Tuning a minibinder against a Ruminococcus HPr protein

The starting design was a 64-residue minibinder with three helices, the first two of which lay against a mostly helical face of an HPr family phosphocarrier protein from Ruminococcus. Binding was never measured, and all structures and outcomes described here are computed predictions.

Target sequence: MPRYSIGFHNTKEMLDFVNLANRFEGEIDLKSGVQVVDGKSLMGVLAIAERDRMEMTIYGEDSQALLGEMKNIADVKEIRF

Starting binder sequence: SSIREKLIEAIRELRDMPPEFQQKIKDEFYEFLKRLKEEEGDDDEELEEFRQKVDELLDRVFGQ

The two are predicted to dock like this:
Amino acid sequence: MPRYSIGFHNTKEMLDFVNLANRFEGEIDLKSGVQVVDGKSLMGVLAIAERDRMEMTIYGEDSQALLGEMKNIADVKEIRF
Amino acid sequence: SSIREKLIEAIRELRDMPPEFQQKIKDEFYEFLKRLKEEEGDDDEELEEFRQKVDELLDRVFGQ
Repeated sequence: MPRYSIGFHNTKEMLDFVNLANRFEGEIDLKSGVQVVDGKSLMGVLAIAERDRMEMTIYGEDSQALLGEMKNIADVKEIRF
Repeated sequence: SSIREKLIEAIRELRDMPPEFQQKIKDEFYEFLKRLKEEEGDDDEELEEFRQKVDELLDRVFGQ
């Protein structure tokens, strides 16, 4: 399953991400170390986003379309390996 | 920046978001503040100032 890293330059990008995630029917997980939070939860994202980058996993139909939109909002990169 | 600063900034950005999303986020913030107060218990003057600041901002953005 492909894995992505995501970084936010500012709080507006975080909010735009959470808003976009809430329009998506599938699940979105953000992970930093042992912590995993719901990408649709602003408080979850704020709690974990003190790190520079997080691992993101998107589950469900149209995940590639969502990924495309996310790349316009935040710094998203595919994790190799 | 601290999570508290990011939360305050996020509240200010919420004004332009769809109402359904605004309501979800407002509910999430109050649950977070409630848990934080229960956890701390609290002598923490900075936490109480933060809570009051968030309450004031949420009223401004969503109350009228």

On the binder's first helix, Ile3 and Leu7 covered a nonpolar patch formed by target Met43, Leu46 and Ala47, while Lys6, Glu9 and Glu13 met target Met14, Thr11 and Lys12, respectively. Binder Met17, in the following loop, rested on target Leu15. On the second helix, Phe21 lay against target Leu15, Val18 and Asn19, Lys24 touched target Asn22, and Ile25, Phe29 and Phe32 gathered around target Leu42 and Met43. Among them, binder Glu28 hydrogen-bonded to target Ser41 and the backbone of Leu42 and Met43. Each round introduced substitutions into the current lead, the best design up to that point.

Round 1 introduced I3L/E13L into the first helix, and predicted affinity rose. Binder Ile3 had touched target Leu46 and Ala47, whereas Leu3 kept only Leu46. Binder Leu13 lay against target Lys12, as the glutamate had, and also reached Thr11. Leucine may suit the threonine methyl group and the hydrocarbon stem of lysine, but neither substitution was tested separately. Both were carried forward.

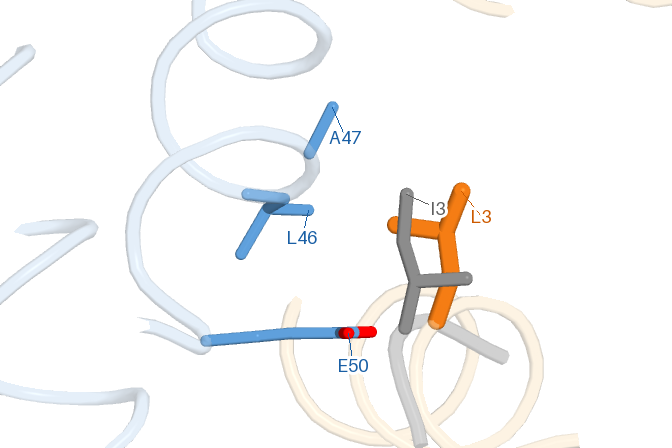
I3L beside target Leu46, Ala47 and Glu50, with the old side chain in gray, the new one in orange and target residues in blue. Dashes in these pictures mark polar contacts in a single prediction; only those that persist from model to model count as bonds in the text.

Round 2 tried F21V/E46F, with a large predicted loss. The variant could not be placed reliably on the target. Valine is probably too short to replace the Phe21 ring against target Leu15, Val18 and Asn19. Binder Glu46, on the third helix, had no persistent target contact, but its replacement could also have contributed. The pair was dropped.

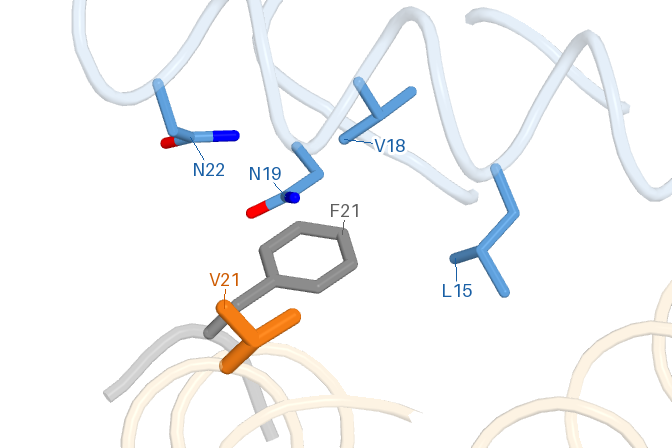
F21V with target Leu15, Val18, Asn19 and Asn22.

In round 3, F29T/V54A was predicted to stabilize the complex. Binder Phe29 had leaned on target Leu42 and Met43, yet the smaller Thr29 made no lasting contact, and position 54 on the third helix made none before or after. The contacts do not explain the gain, though they show that a large interface residue can be dispensable. Both substitutions joined the current lead.

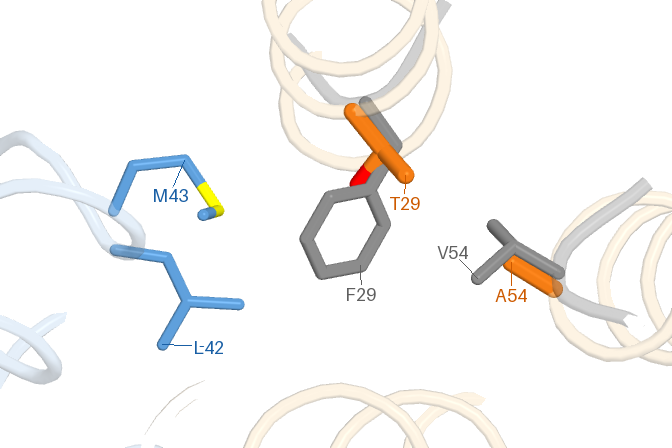
F29T and V54A, shown with target Leu42 and Met43.

Round 4 placed I25M/E28Y on the second helix, and predicted affinity fell sharply. No dependable binding arrangement emerged. In the current lead, Ile25 touched target Leu42, and Glu28 hydrogen-bonded to target Ser41 and the backbone of Leu42 and Met43. A carboxylate suits the exposed backbone amides at the start of a helix, and a bulky, neutral tyrosine probably could not take over that role. The methionine's share was unknown, and neither change was kept.

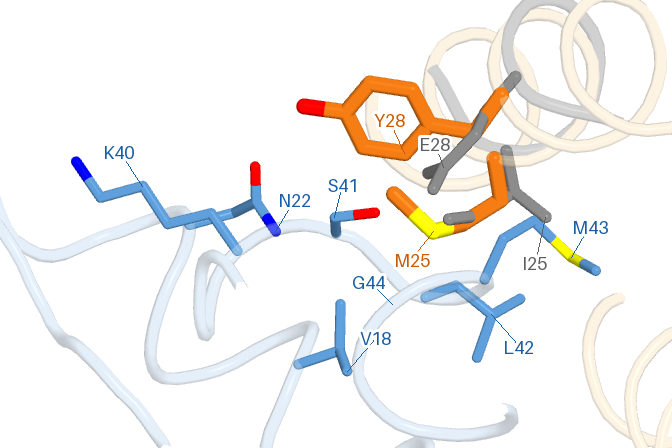
I25M and E28Y near target Lys40, Ser41, Leu42 and Met43.

The loop substitution M17I, in round 5, was expected to reduce affinity greatly. Isoleucine touched target Leu15 and Asn19, as Met17 did in the current lead. Nearby, however, binder Phe21 left target Leu15 and Val18 and picked up Asn22 and Arg23. Replacing flexible methionine with a side chain branched near the backbone may have pushed the ring from nonpolar toward more polar surroundings. Met17 stayed.

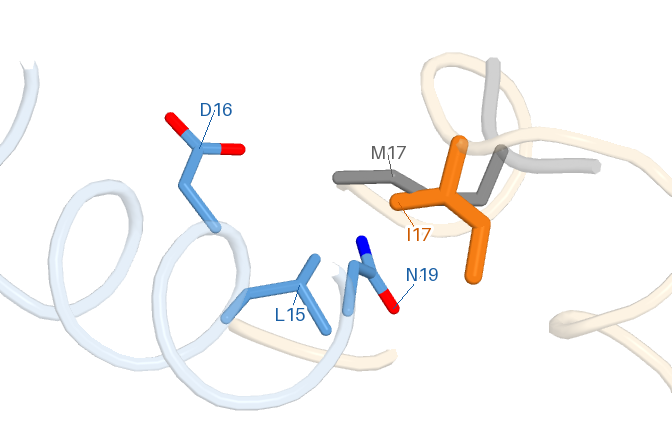
M17I alongside target Leu15, Asp16 and Asn19.

Round 6 tested L7E/A10G in the first helix, a pair predicted to destabilize the complex severely. The variant's position on the target was uncertain. Binder Leu7 had covered target Met43 and Leu46, while Ala10 only grazed target Thr11, Leu15 and Leu42. A charge is costly to bury against nonpolar side chains, and glycine tends to loosen helices, so either change could have been responsible. Both were discarded.

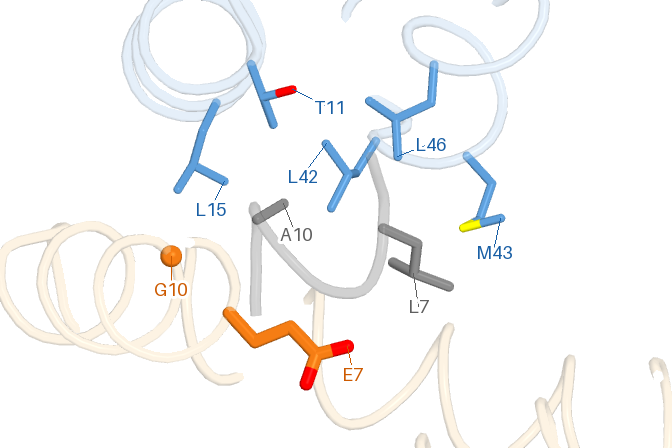
L7E and A10G, overlaid on the earlier design's pose, with target Thr11, Leu15, Leu42, Met43 and Leu46.

With K6R in round 7, predicted affinity was essentially unchanged. Binder Lys6 had rested against target Met14 and Leu46. Arginine gave up Met14, kept Leu46, hydrogen-bonded to its backbone and formed a salt bridge with target Glu50. Such polar interactions compete with water, which may be why they brought no net benefit. The current lead kept its lysine.

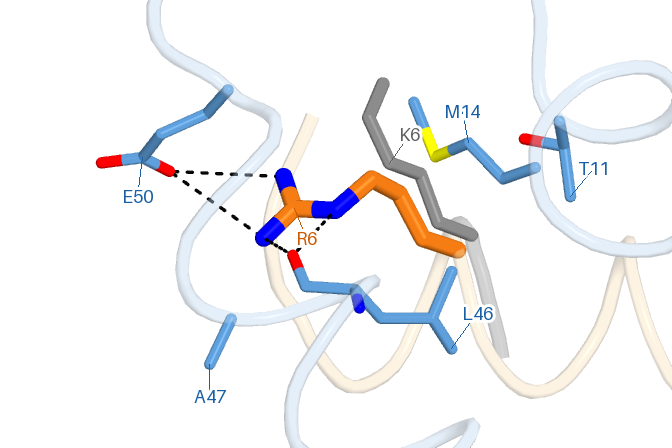
K6R near target Met14, Leu46 and Glu50.

Round 8 brought in I25Q/E28N, and the predicted loss was large. Binder Gln25 traded nonpolar contact with target Leu42 for hydrogen bonds to the backbone of Lys40 and Leu42. Binder Asn28 also bonded to the target Lys40 backbone and still touched Ser41, but lacked the glutamate's hydrogen bonds. Elsewhere, binder Leu3 and Leu7 lost target Leu46, and binder Glu9 lost a hydrogen bond to target Thr11. The binder seemed to have shifted, gaining contacts along its second helix at the expense of its first. The pair was set aside.

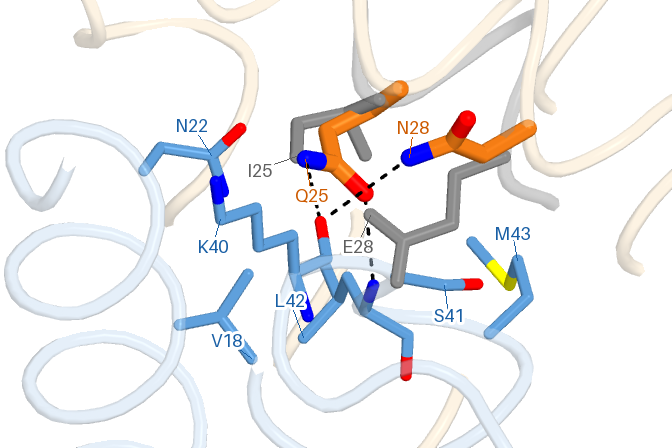
I25Q and E28N, with the old binder overlaid on the new pose, near target Lys40, Ser41, Leu42 and Met43.

Round 9 made G63N, which was expected to enhance affinity. This position lies in the loop at the binder's C-terminal end, and neither glycine nor asparagine held a contact with the target. An effect on the binder's own conformation is possible, but the contacts offer no explanation. Asn63 was carried forward.

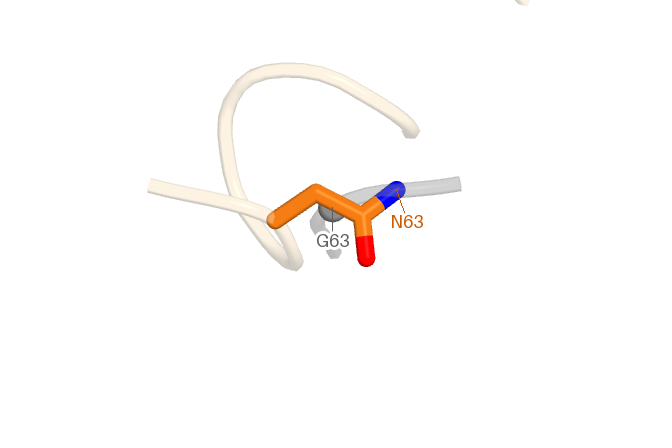
G63N, with no target residue near enough to be drawn.

In round 10, E46F was made alone, and predicted affinity dropped steeply. Neither side chain at this third-helix position engaged the target, so the cause was presumably indirect, perhaps an aromatic ring disturbing how the binder's helices settle. The result also meant that the loss in round 2 could not be assigned to F21V. Binder Glu46 was retained.

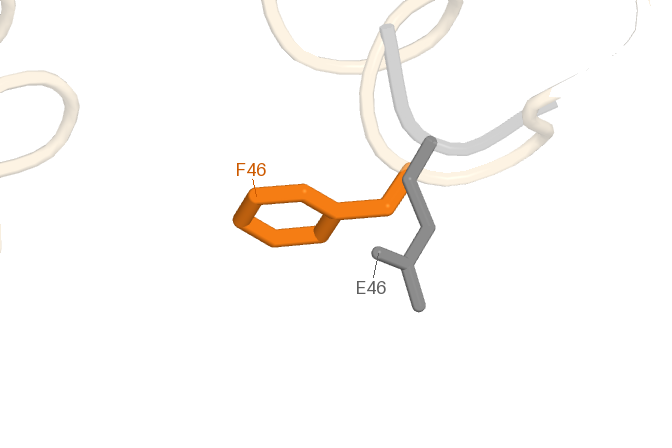
E46F, with no target residue within drawing range.

Round 11 combined F32H/E46F and was predicted to destabilize the complex strongly. Binder His32 touched target Met43 as phenylalanine had, and binder Phe46 again made no regular target contact. Binder Leu13 regained a contact with target Thr11 that the current lead lacked, while binder Lys6 lost target Leu46. Since E46F alone had been so costly, this rejected pair said little about histidine.

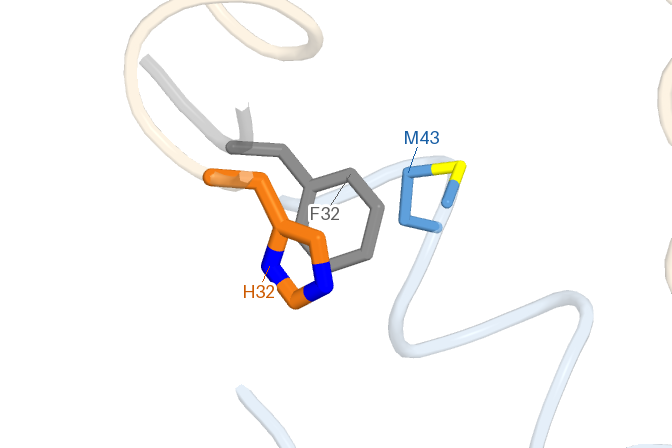
F32H beside target Met43, with the old binder overlaid on the new pose.

For K6R/F32H, in round 12, the result was a large predicted loss. Binder Arg6 added a hydrogen bond to the backbone of target Leu46, and His32 stayed against target Met43. However, binder Glu28 no longer nestled against target Leu42 or bonded to the Met43 backbone. With K6R neutral earlier, suspicion fell on the smaller, more polar histidine, which may have unsettled the glutamate one helical turn away. Neither was adopted.

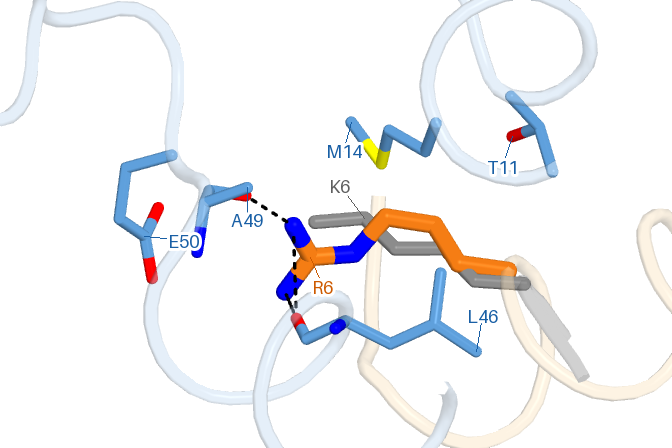
K6R with target Thr11, Met14, Leu46 and Glu50.

Round 13 paired K6R/E46F, and predicted affinity fell far below that of the current lead. Binder Arg6 kept the lysine's contact with target Leu46, bonded to its backbone and formed the salt bridge with target Glu50. Binder Phe46 remained outside the interface. The loss was consistent with E46F alone, and the arginine's extra interactions did not rescue the variant.

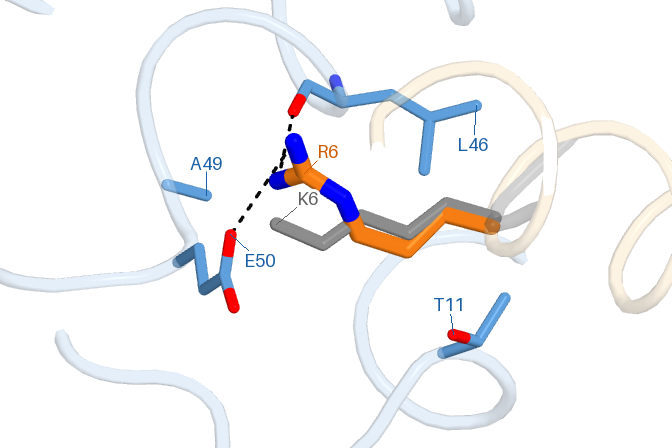
K6R among target Thr11, Leu46, Ala49 and Glu50.

Round 14 returned to K6R alone, now with Asn63 present, and predicted affinity held about level. The backbone hydrogen bond to target Leu46 and the salt bridge with target Glu50 reappeared, again without evident benefit. This supported F32H and E46F as the sources of the losses in the preceding two rounds. Binder Lys6 remained.

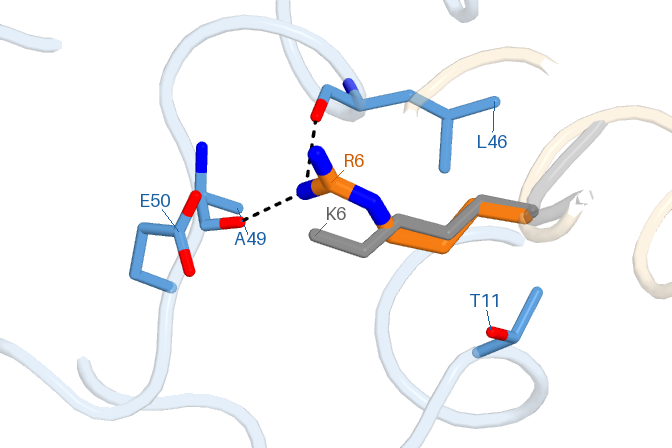
K6R facing target Leu46, Ala49 and Glu50.

In round 15, K6I was expected to reduce affinity. Isoleucine preserved the contact with target Leu46 and added target Thr11, which binder Leu13 also reached, so lost contacts did not account for the result. Since lysine and arginine performed alike, the position may prefer a long, flexible, positively charged side chain, plausibly because target Glu50 is nearby. The substitution was not kept.

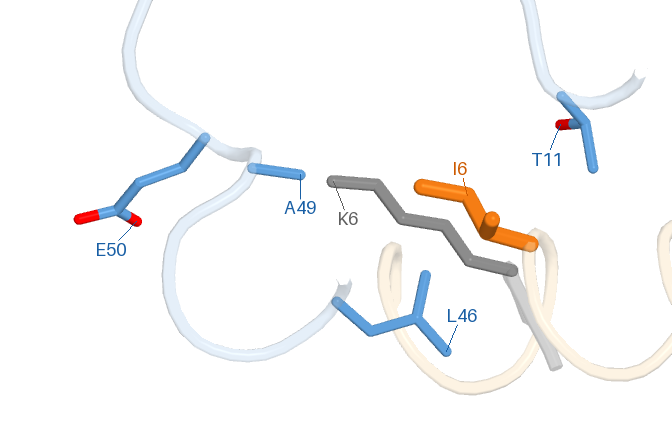
K6I near target Thr11, Leu46 and Glu50.

Round 16 tried M17K/E28S, which gave a large predicted loss. Binder Lys17 kept target Leu15 but lost Asn19, and its salt bridge with target Asp16 came with a close approach to the like charge of target Lys12. Binder Ser28, apparently too short, retained none of the glutamate's contacts with target Ser41, Leu42 and Met43. A new salt bridge between binder Lys6 and target Glu50 did not compensate. Either substitution could have done the damage, and both were dropped.

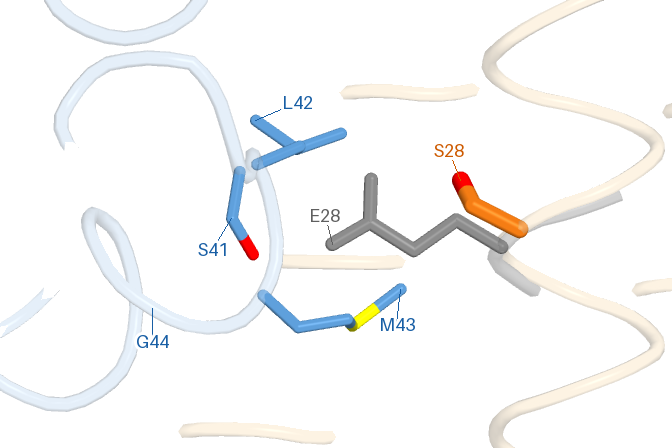
E28S beside target Ser41, Leu42, Met43 and Gly44.

L7I/E28S followed in round 17 and was predicted to destabilize the complex markedly. Serine again lost the glutamate's hold on the target, while binder Ile7 kept target Met43 but not Leu46. Binder Leu13 gained target Leu15, but binder Lys6 lost target Leu46, Glu9 its hydrogen bond to target Thr11, and Met17 its contact with target Asn19. This suggested a broad loosening, though the two substitutions could not be separated. The current lead stood.

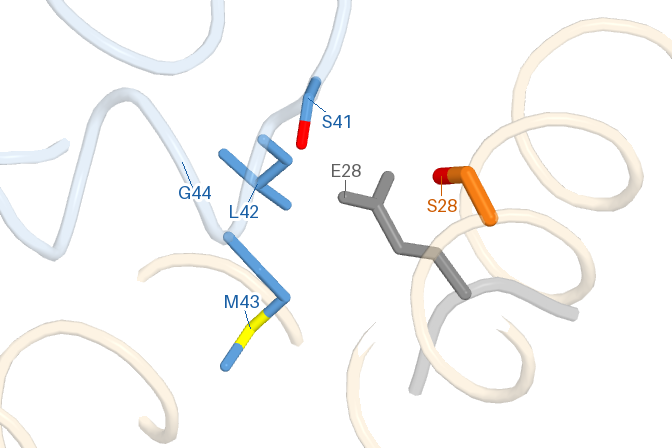
E28S with the target segment from Ser41 to Gly44.

Round 18 introduced A10Y/E28F, and predicted affinity plunged. The variant had no well-defined placement on the target. Tyrosine may have been too large for the space that binder Ala10 occupied near target Thr11, Leu15 and Leu42, and a phenylalanine side chain cannot make the hydrogen bonds of binder Glu28. Neither substitution was retained.

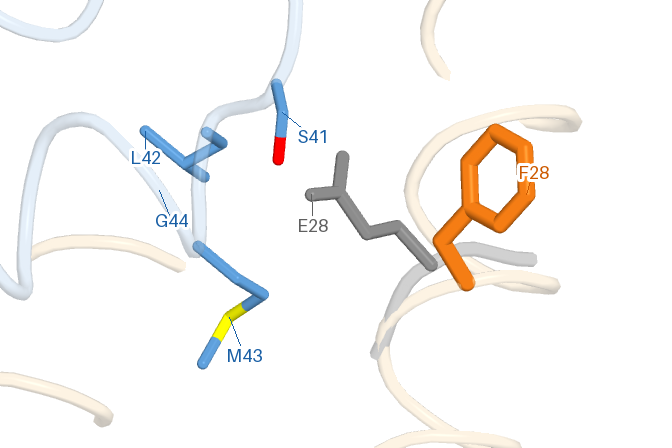
E28F, overlaid on the earlier design's pose, near target Ser41, Leu42 and Met43.

In round 19, E28A was expected to reduce affinity drastically, and no convincing bound arrangement remained. Alanine is small and favors helices, so crowding or a broken helix was an unlikely cause. This single substitution pointed instead to the missing glutamate interactions with target Ser41, Leu42 and Met43, in agreement with every other variant that replaced it. Binder Glu28 stayed.

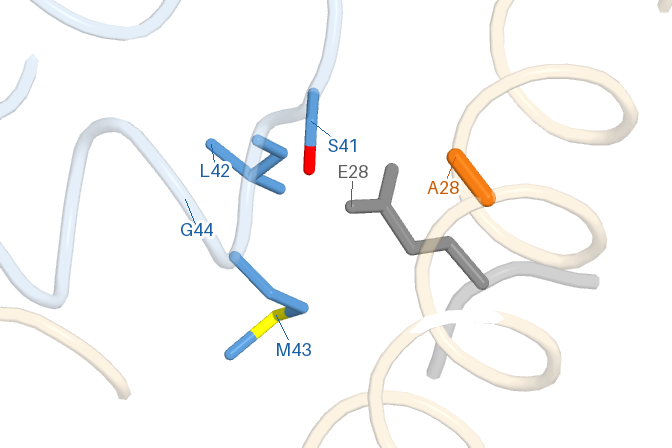
E28A next to target Ser41, Leu42, Met43 and Gly44.

The best design overall was the one from round 9, carrying I3L/E13L/F29T/V54A/G63N. Its predicted affinity was far above that of the starting design, and its interface was modelled with confidence.

Final binder sequence: SSLREKLIEAIRLLRDMPPEFQQKIKDETYEFLKRLKEEEGDDDEELEEFRQKADELLDRVFNQ

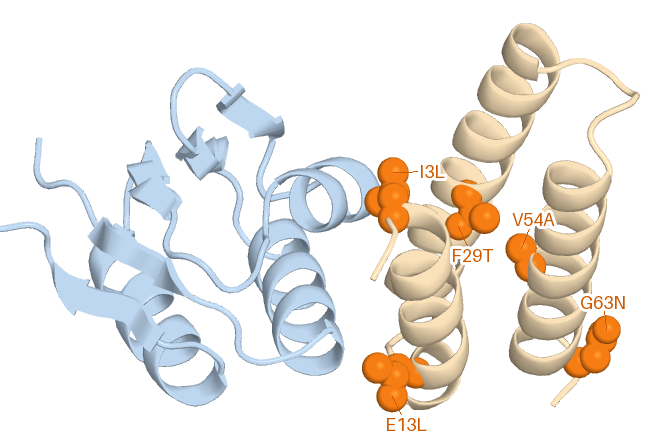
The whole final complex, with the target in pale blue, the binder in pale orange and side chains that differ from the start as orange spheres.

Against this target, the predictions most clearly favor a glutamate at binder position 28, hydrogen-bonded to target Ser41 and the backbone of Leu42 and Met43. Variants with small, neutral polar or aromatic replacements all fared much worse, although only alanine was tested alone. Around that anchor, the predictions favor nonpolar binder side chains: Leu3 and Leu7 over target Met43 and Leu46, Ile25 on target Leu42, Phe32 on target Met43, and a flexible Met17 beside Phe21 on the target surface formed by Leu15, Val18 and Asn19. Of these, only position 17 was probed by a single substitution.

Elsewhere on the binder, the predictions accept lysine or arginine at position 6 and prefer both to isoleucine. They favor Asn63, along with the pairs that brought in Leu3 with Leu13 and Thr29 with Ala54. They argue against isoleucine at 17 and phenylalanine at 46 and, less certainly because the changes were paired, against a charge at 7, glycine or a bulky ring at 10, and histidine at 32. An added salt bridge was no guarantee of a predicted gain, and the favored designs kept the glutamate anchor and most of its nonpolar surroundings in place.